The target was a protein from Dyella annotated as "Pathogenicity locus", possibly a single domain of it. Its site combined a helix bearing arginine and glutamine with a stretch of short helices and loops that offered backbone groups and a second arginine. The binder was an antibody Fv. Every structure and outcome described here was computed, and none rests on a binding measurement.

Target sequence: MEQFSDWERGCLLDVPGIGLAVVSRLEQIGICTLDQLADAEVDDVLLQISTLLGAACWRTSPQARVAVMLAVALARHSAPLASSR

Starting heavy and light chains: VH: QVQLVQSGAEVKKPGASVKVSCKASGYTFTDYDMHWVRQAPGQGLEWMGTIDPYIDLANYAQKFQGRVSMTRDTSTSTVYMELSSLRYEDTAVYYCARAYWDYDEDFSLSQFGGLGYWGQGTLVTVSS VL: QSVLTQPASVSGSPGQSITISCTGTSSDIGDYDSVSWYQQHPGKAPKLMIYEVSKRPSGVSSRFSGSKSGNTASLTISGLQAEDEADYYCFSGADGPGRVFGGGTKLTVL

In silico complex, binder last:
Amino acid sequence: MEQFSDWERGCLLDVPGIGLAVVSRLEQIGICTLDQLADAEVDDVLLQISTLLGAACWRTSPQARVAVMLAVALARHSAPLASSR
Amino acid sequence: QVQLVQSGAEVKKPGASVKVSCKASGYTFTDYDMHWVRQAPGQGLEWMGTIDPYIDLANYAQKFQGRVSMTRDTSTSTVYMELSSLRYEDTAVYYCARAYWDYDEDFSLSQFGGLGYWGQGTLVTVSS
Amino acid sequence: QSVLTQPASVSGSPGQSITISCTGTSSDIGDYDSVSWYQQHPGKAPKLMIYEVSKRPSGVSSRFSGSKSGNTASLTISGLQAEDEADYYCFSGADGPGRVFGGGTKLTVL
Repeated sequence: MEQFSDWERGCLLDVPGIGLAVVSRLEQIGICTLDQLADAEVDDVLLQISTLLGAACWRTSPQARVAVMLAVALARHSAPLASSR
Repeated sequence: QVQLVQSGAEVKKPGASVKVSCKASGYTFTDYDMHWVRQAPGQGLEWMGTIDPYIDLANYAQKFQGRVSMTRDTSTSTVYMELSSLRYEDTAVYYCARAYWDYDEDFSLSQFGGLGYWGQGTLVTVSS
Repeated sequence: QSVLTQPASVSGSPGQSITISCTGTSSDIGDYDSVSWYQQHPGKAPKLMIYEVSKRPSGVSSRFSGSKSGNTASLTISGLQAEDEADYYCFSGADGPGRVFGGGTKLTVL
């Protein structure tokens, strides 16, 4: 299974609500770079994790939505720096 | 008040199928997973599977793959568990249980909450 | 595939504290906070006592607490009372189709 780099993981862990377990869930649904996360739709991420875990709380939780929104926003800010260099 | 009311006891012969219903009330039916757990006489709890009633997606324990089907009817707020090819060892009390979580500040994104509300149980007896 | 190991029985006297262990793997317990604990009296449905390792649902006595260390989760009951005599099960919700109960622990209050 592909993984975020150490730098990328460090960025994600600074997002409120995003711990190592959530980073692992992103990797398990096939998101393992900030470039991929930047291109993701929040509702699709929530649904894929909900489906992976069989746990509706991921698609219904306001906290999960906010955390994923912030992670995608982080990725979008970081992706231009990574690609342009 | 959250309530889960299950269908009544069943007696079945080996090789038959049984379909147990669980009617939910007191909450938004499609917001929570419904789980099925069984307990053979004198034995422990055994998780069988779960269904997300909004997207109609079930996840089954490996032991029951191919023999169990979990479905729901959103118009009646009811989930169903059907177990086929019944054997004597399938004699058990079958419970539906709704997922529990609290959306307060302590909710963890990495977690399954728990089985917070339970039906009264349905005894299924498999005998000749 | 997951197996959660609990002691078959534990006992204590009224007023004492007891701890029930639940041991699994890193994928069941160690890496995730998905353990819940259930109390079951004879002839009754199980009751959720602890979820997400250490959280108590509304209405559950503060005498019940949960924790984990490595791959072992623990349920601690302080101020033991006669009504605490029951079967106790741990459950791991970390893996979708791999969700599993422990074998159960019979608590006797002497």

Numbering is sequential along each chain, not by an antibody scheme. Binder residues are marked heavy or light, and all others belong to the target.

In the starting model, heavy D52 formed a salt bridge with target R59, and heavy D33 hydrogen-bonded to the backbone of A56. CDR-H3 lay across target residues including A56, C57 and P62. Light Y32 rested on A21 and R25, while light R99 bonded to the backbone of L53 and G54. This design was the first reference, meaning the best design so far, from which each variant was made and against which it was judged.

Heavy Y54→L, in CDR-H2, left the prediction essentially unchanged. Leucine lay against target R59 as tyrosine had, suggesting that this contact did not need an aromatic ring. Heavy Q111 gained a hydrogen bond to R25, while heavy L109 lost its backbone bond to W58 and heavy S110 left A21. The starting design remained the reference.

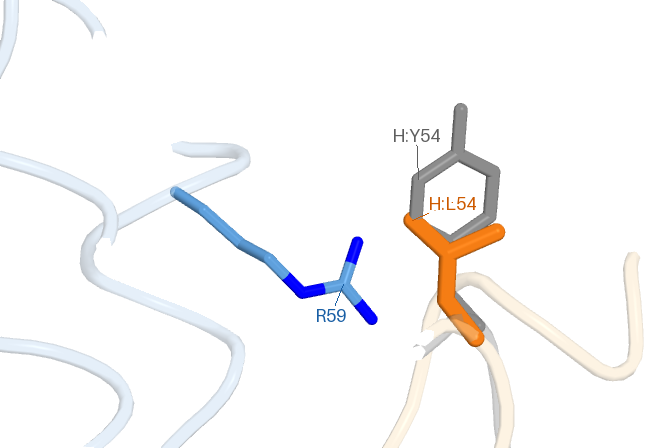
Heavy Y54→L beside target R59, with the old side chain gray, the new one orange and the target blue. Dashes in these pictures mark polar contacts in a single prediction; a bond that most other predictions lack is treated as absent in the text.

Pairing heavy D52→N with heavy Y54→L gave a large predicted loss. Both original residues had contacted target R59, and the variant could not be placed reliably on the target. Since the leucine alone had been tolerated, the likely cause was asparagine, which resembles aspartate in shape but lacks the charge for a salt bridge.

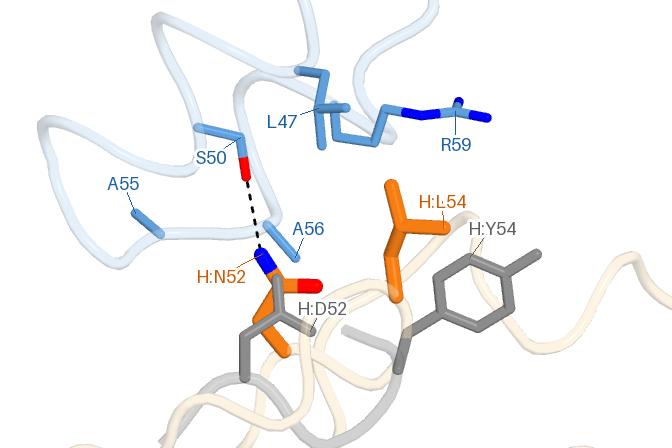
Heavy D52→N and Y54→L with target L47, S50, A55, A56 and R59.

Light D95→N, in CDR-L3, brought a predicted gain and entered the reference. Neither residue held a steady contact with the target. Heavy Q111 picked up R25, and the heavy L109 bond to W58 and heavy S110 contact with A21 disappeared. The same shifts had accompanied the neutral first variant, so the contacts did not explain the gain.

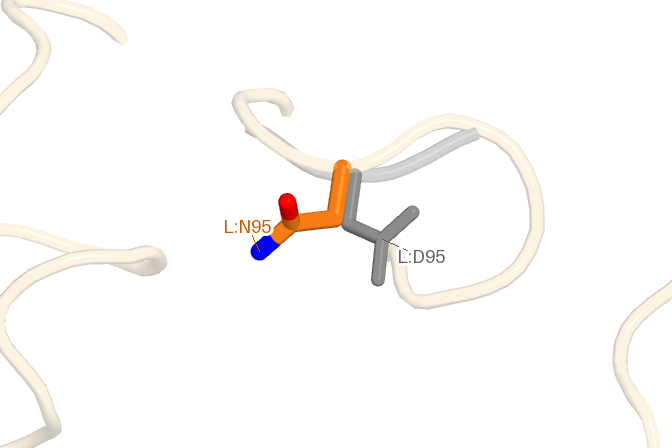
Light D95→N, with no target residue near enough to draw.

Light A94→G produced a predicted gain and was carried forward. Alanine had made a backbone hydrogen bond to target R25, whereas glycine only grazed R25 and L53. Its neighbor, light N95, now made a backbone hydrogen bond to Q28. Removing the methyl group may have given the loop the room or flexibility to settle against this helix.

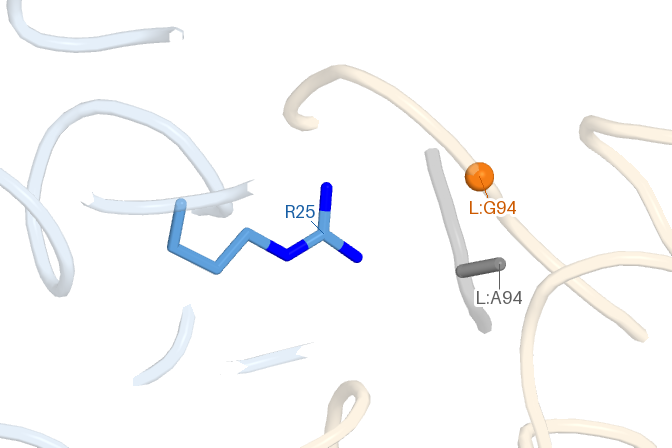
Light A94→G next to target R25.

With light N95→M came a large predicted loss. Asparagine had hydrogen-bonded to target Q28 through both backbone and side chain. Methionine lay against L52 and L53 instead, and light Y32 lost a hydrogen bond to S24. The new hydrophobic contact apparently could not replace these polar links to the helix.

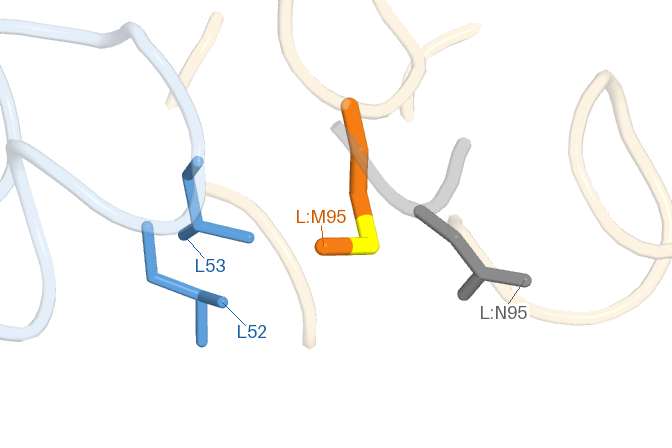
Light N95→M near target L52 and L53, with the old binder laid onto the new pose.

Light G94→F caused a large predicted loss. Phenylalanine packed against target R25 and L53, which glycine had scarcely reached, but light N95 lost its backbone bond to Q28 and heavy I55 came away from L47. Together with the advantage of glycine over alanine, this suggested that bulk here disturbed the seating of the loop.

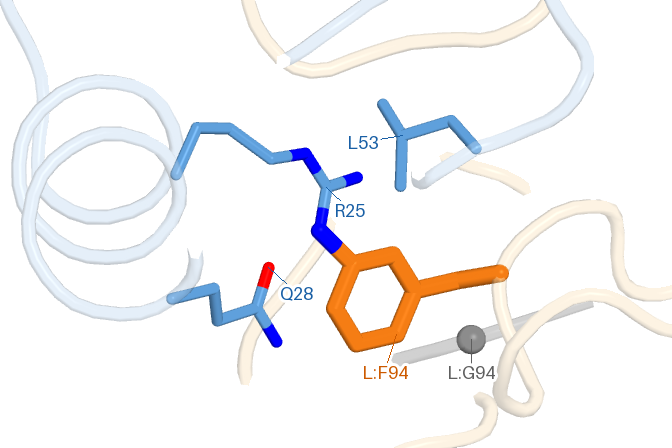
Light G94→F among target R25, Q28 and L53.

For heavy D33→I, in CDR-H1, the result was a large predicted loss. Aspartate had sat against target A55 and A56 and hydrogen-bonded to the A56 backbone. With isoleucine, no dependable binding arrangement emerged. A branched hydrocarbon cannot accept that hydrogen bond, which probably contributed.

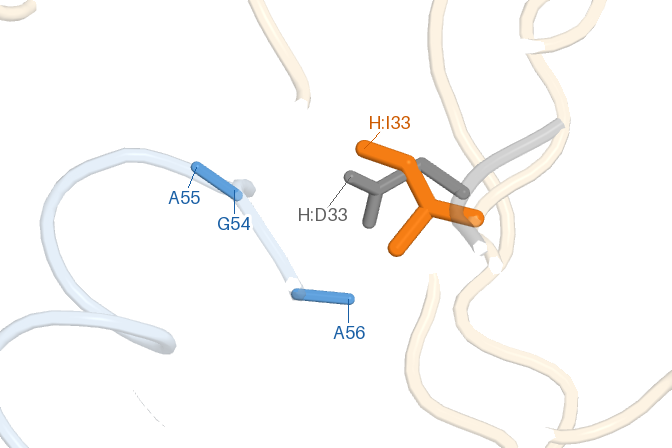
Heavy D33→I laid onto the earlier design's pose, with target G54, A55 and A56.

Light N95→D restored the starting residue, now beside light G94, and led to a large predicted loss. Aspartate traded the hydrogen bonds to target Q28 for a salt bridge with R25. Heavy D104 gained a backbone bond to Q63, but light Y32 lost its bond to S24 and heavy L109 left V22. The neutral amide seemed to suit this position better, even with an arginine within reach.

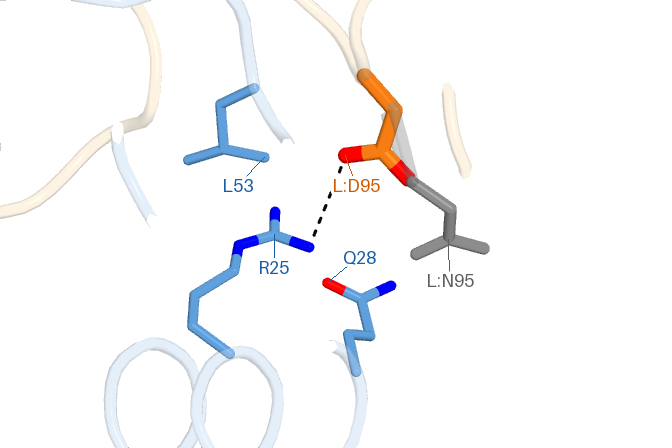
Light N95→D with target R25, Q28 and L53.

Light P97→H resulted in a large predicted loss. Proline had lightly brushed target L52, L53 and G54, and histidine brushed only L52. Light Y32 lost its hold on S24 and R25, and light N95 its backbone bond to Q28. Proline restricts the backbone, so its value may have lain in shaping CDR-L3.

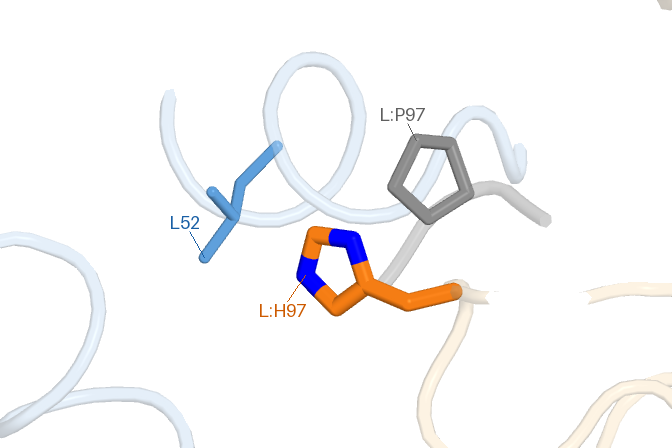
Light P97→H by target L52, with the old binder laid onto the new pose.

Heavy D52→A showed a large predicted loss. It removed the carboxylate that had paired with target R59, and the modelled complex became uncertain. This agreed with the earlier asparagine variant and pointed to the salt bridge as an anchor of the interface.

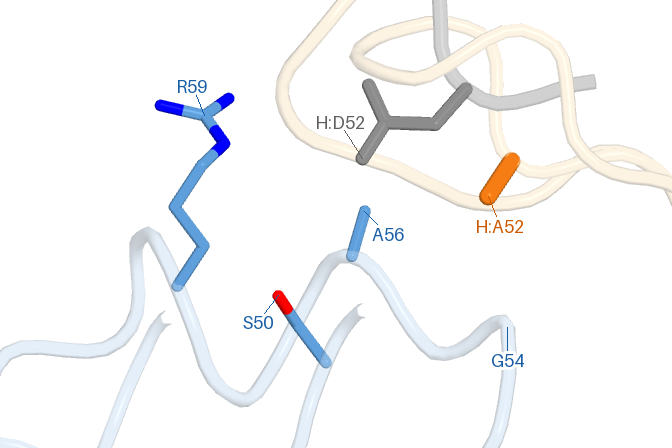
Heavy D52→A with target S50, G54, A56 and R59.

Heavy N59→H and light R99→W together gave a predicted loss. The histidine remained peripheral, skimming target T51 as well as the G54 that asparagine had skimmed. Tryptophan found no steady contact where arginine had bonded to the L53 and G54 backbone. The light Y32 bond to S24 and light N95 backbone bond to Q28 also went. Losing arginine, a good donor to backbone carbonyls, was a plausible cause, but neither substitution was tested alone.

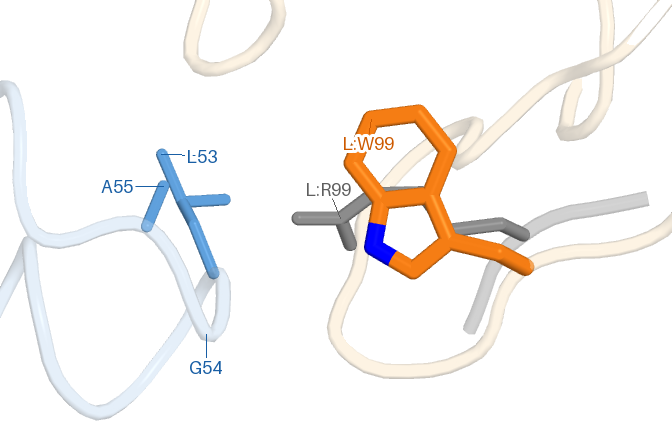
Light R99→W beside target L53, G54 and A55.

Combining heavy Y54→L with light I29→V yielded a predicted gain, and both joined the reference. Leucine kept the contact with target R59, and neither residue at light position 29 steadily touched the target. Nearby, light Y32 added packing against S24, while heavy L109 left V22. The smaller valine may have adjusted CDR-L1, but it was never tried alone, and the leucine had been neutral only in an earlier background, so the gain belonged to the pair.

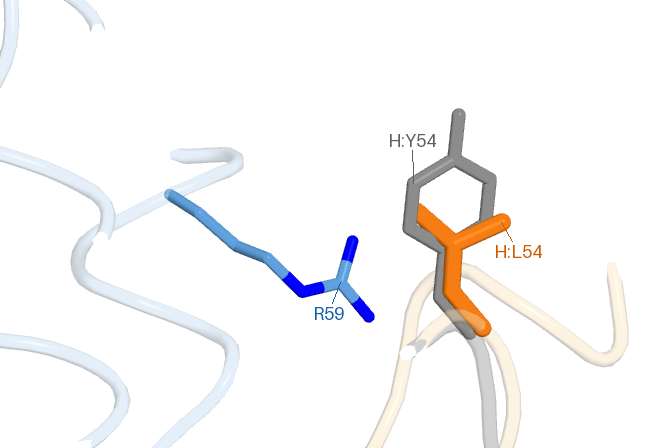
Heavy Y54→L against target R59.

Heavy T30→Y registered a predicted loss. Threonine and tyrosine made the same backbone hydrogen bond to target R59, and the larger ring added no contact. The contacts therefore left this result unexplained.

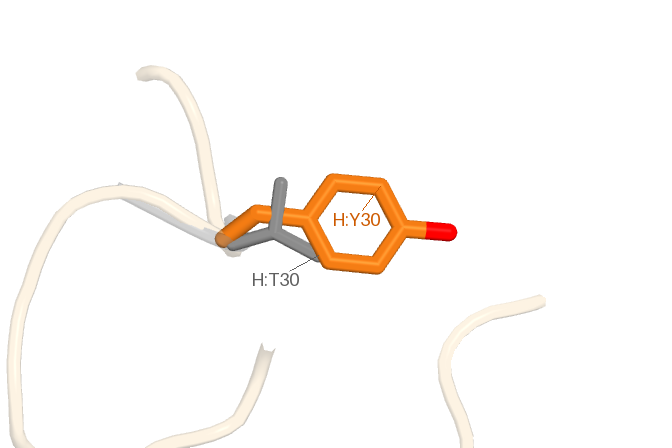
Heavy T30→Y, with no target residue close enough to be shown.

The variant carrying heavy D33→N and heavy Y103→L suffered a large predicted loss. In the reference, the aspartate had bonded to the target A56 backbone, while the CDR-H3 tyrosine had rested on P62 and made a backbone bond to Q63. The variant had no reliable placement, and this comparison could not divide the blame.

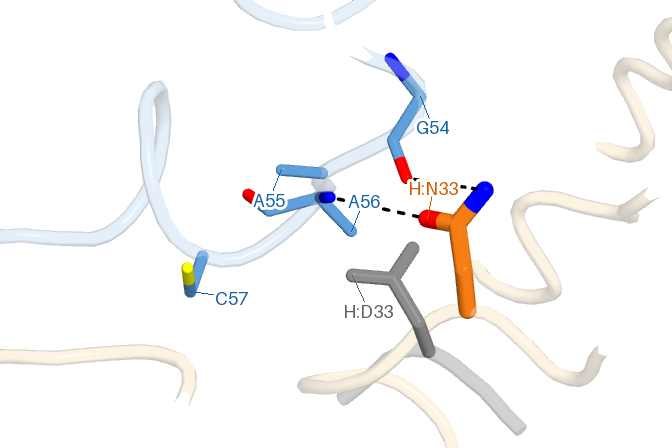
Heavy D33→N with target G54, A55, A56 and C57.

Heavy D33→W with light P97→T led to a large predicted loss. No trustworthy complex was obtained, leaving nothing to compare with the aspartate's bond to target A56 or the proline's slight contact with L52 to G54. A bulky ring against the target backbone or a loosened CDR-L3 could each have been responsible.

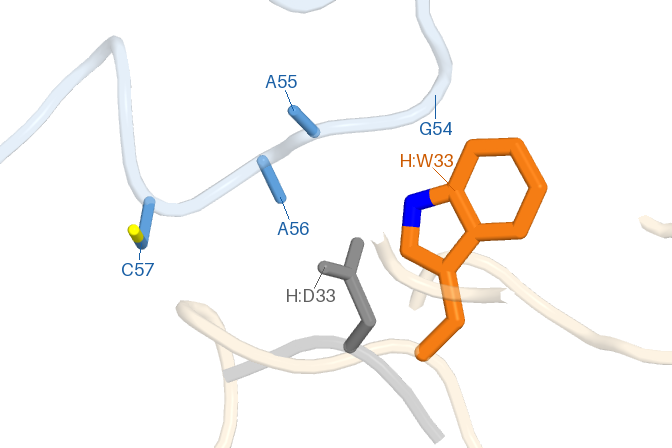
Heavy D33→W facing target G54, A55, A56 and C57.

Introducing heavy T50→W and light P97→S brought a large predicted loss. Both original residues had sat at the fringe of target G54, and the variant's position on the target was unresolved. Tryptophan may have crowded that loop, and serine may have relaxed the turn held by proline, but their effects were not separated.

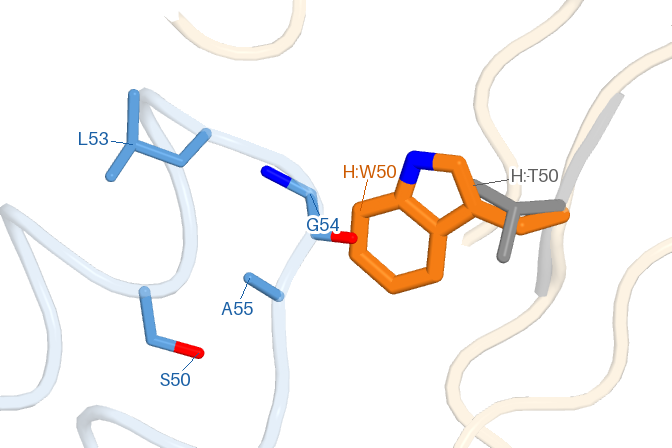
Heavy T50→W laid onto the earlier design's pose, with target S50, L53, G54 and A55.

Heavy D33→N on its own gave a large predicted loss. The aspartate's contacts with target A55 and A56 gave way to an uncertain complex, so the earlier pairing had not needed heavy Y103→L to fail. Asparagine is similar in size and can still accept a hydrogen bond, which suggested that the charged carboxylate itself mattered.

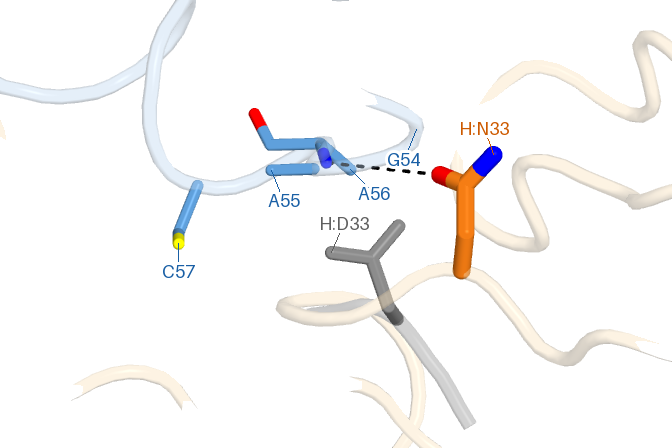
Heavy D33→N alongside target G54, A55, A56 and C57.

Light Y32→E, in CDR-L1, produced a large predicted loss. Tyrosine had covered target A21, S24 and R25 and hydrogen-bonded to S24, whereas glutamate held no steady contact despite the nearby arginine. Heavy Q111 lost its bonds to R25 and W58, and light G94 lost a backbone bond to R25 present in the reference. The ring probably helped seat both chains against this helix.

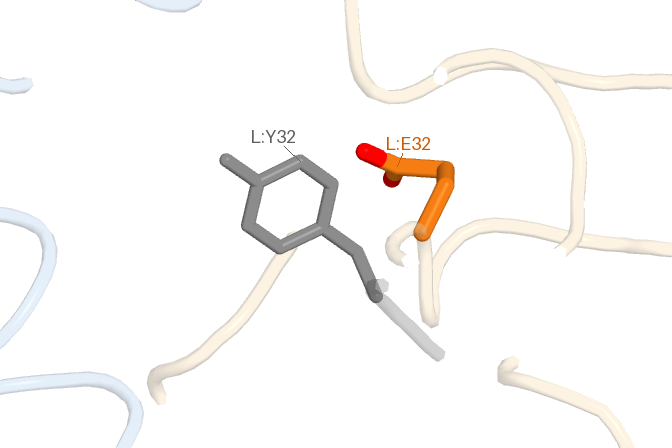
Light Y32→E, with the old binder laid onto the new pose and no target residue near enough to draw.

The best design overall carried heavy Y54→L and light I29→V, A94→G and D95→N. It represented a large predicted gain over the start, and its interface was modelled with confidence.

Final heavy and light chains: VH: QVQLVQSGAEVKKPGASVKVSCKASGYTFTDYDMHWVRQAPGQGLEWMGTIDPLIDLANYAQKFQGRVSMTRDTSTSTVYMELSSLRYEDTAVYYCARAYWDYDEDFSLSQFGGLGYWGQGTLVTVSS VL: QSVLTQPASVSGSPGQSITISCTGTSSDVGDYDSVSWYQQHPGKAPKLMIYEVSKRPSGVSSRFSGSKSGNTASLTISGLQAEDEADYYCFSGGNGPGRVFGGGTKLTVL

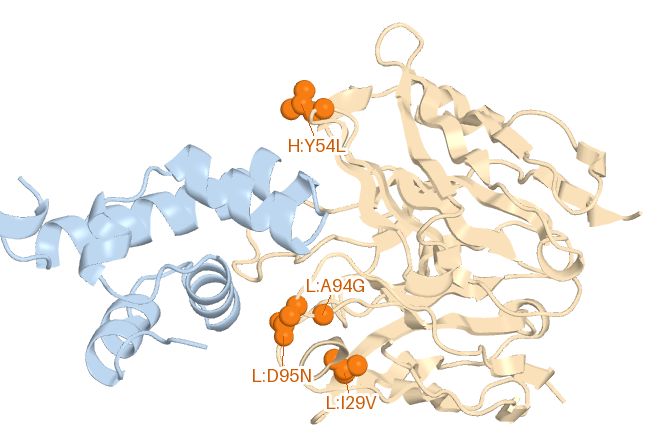
The whole final complex, with the target pale blue, the binder pale orange and the side chains that differ from the start as orange spheres.

On the heavy chain, the predictions favored two aspartates: heavy D33 against the target A56 backbone and heavy D52 opposite R59. Every variant that replaced either one, even with asparagine, lost its reliable placement. Heavy position 54 accepted leucine or tyrosine against R59, and heavy position 30 did better with threonine than tyrosine. Heavy L57 on T51, heavy W101 on A56 and C57, heavy Y103 on P62 and Q63, and heavy Q111 between R25 and W58 completed this side, though none was varied alone.

On the light chain, the predictions favored the aromatic light Y32 against target A21, S24 and R25, with light V29 supported only alongside heavy L54. In CDR-L3 they preferred glycine at 94, proline at 97 and a neutral amide at 95, which in the final model bonded to R25 and lay against Q28. Light R99 appeared worth keeping as a donor to the L53 and G54 backbone, on the evidence of one paired variant. The predictions argued against bulk at light 94, methionine at light 95, and acids at light 32 or 95, however inviting target R25 looked as a salt-bridge partner.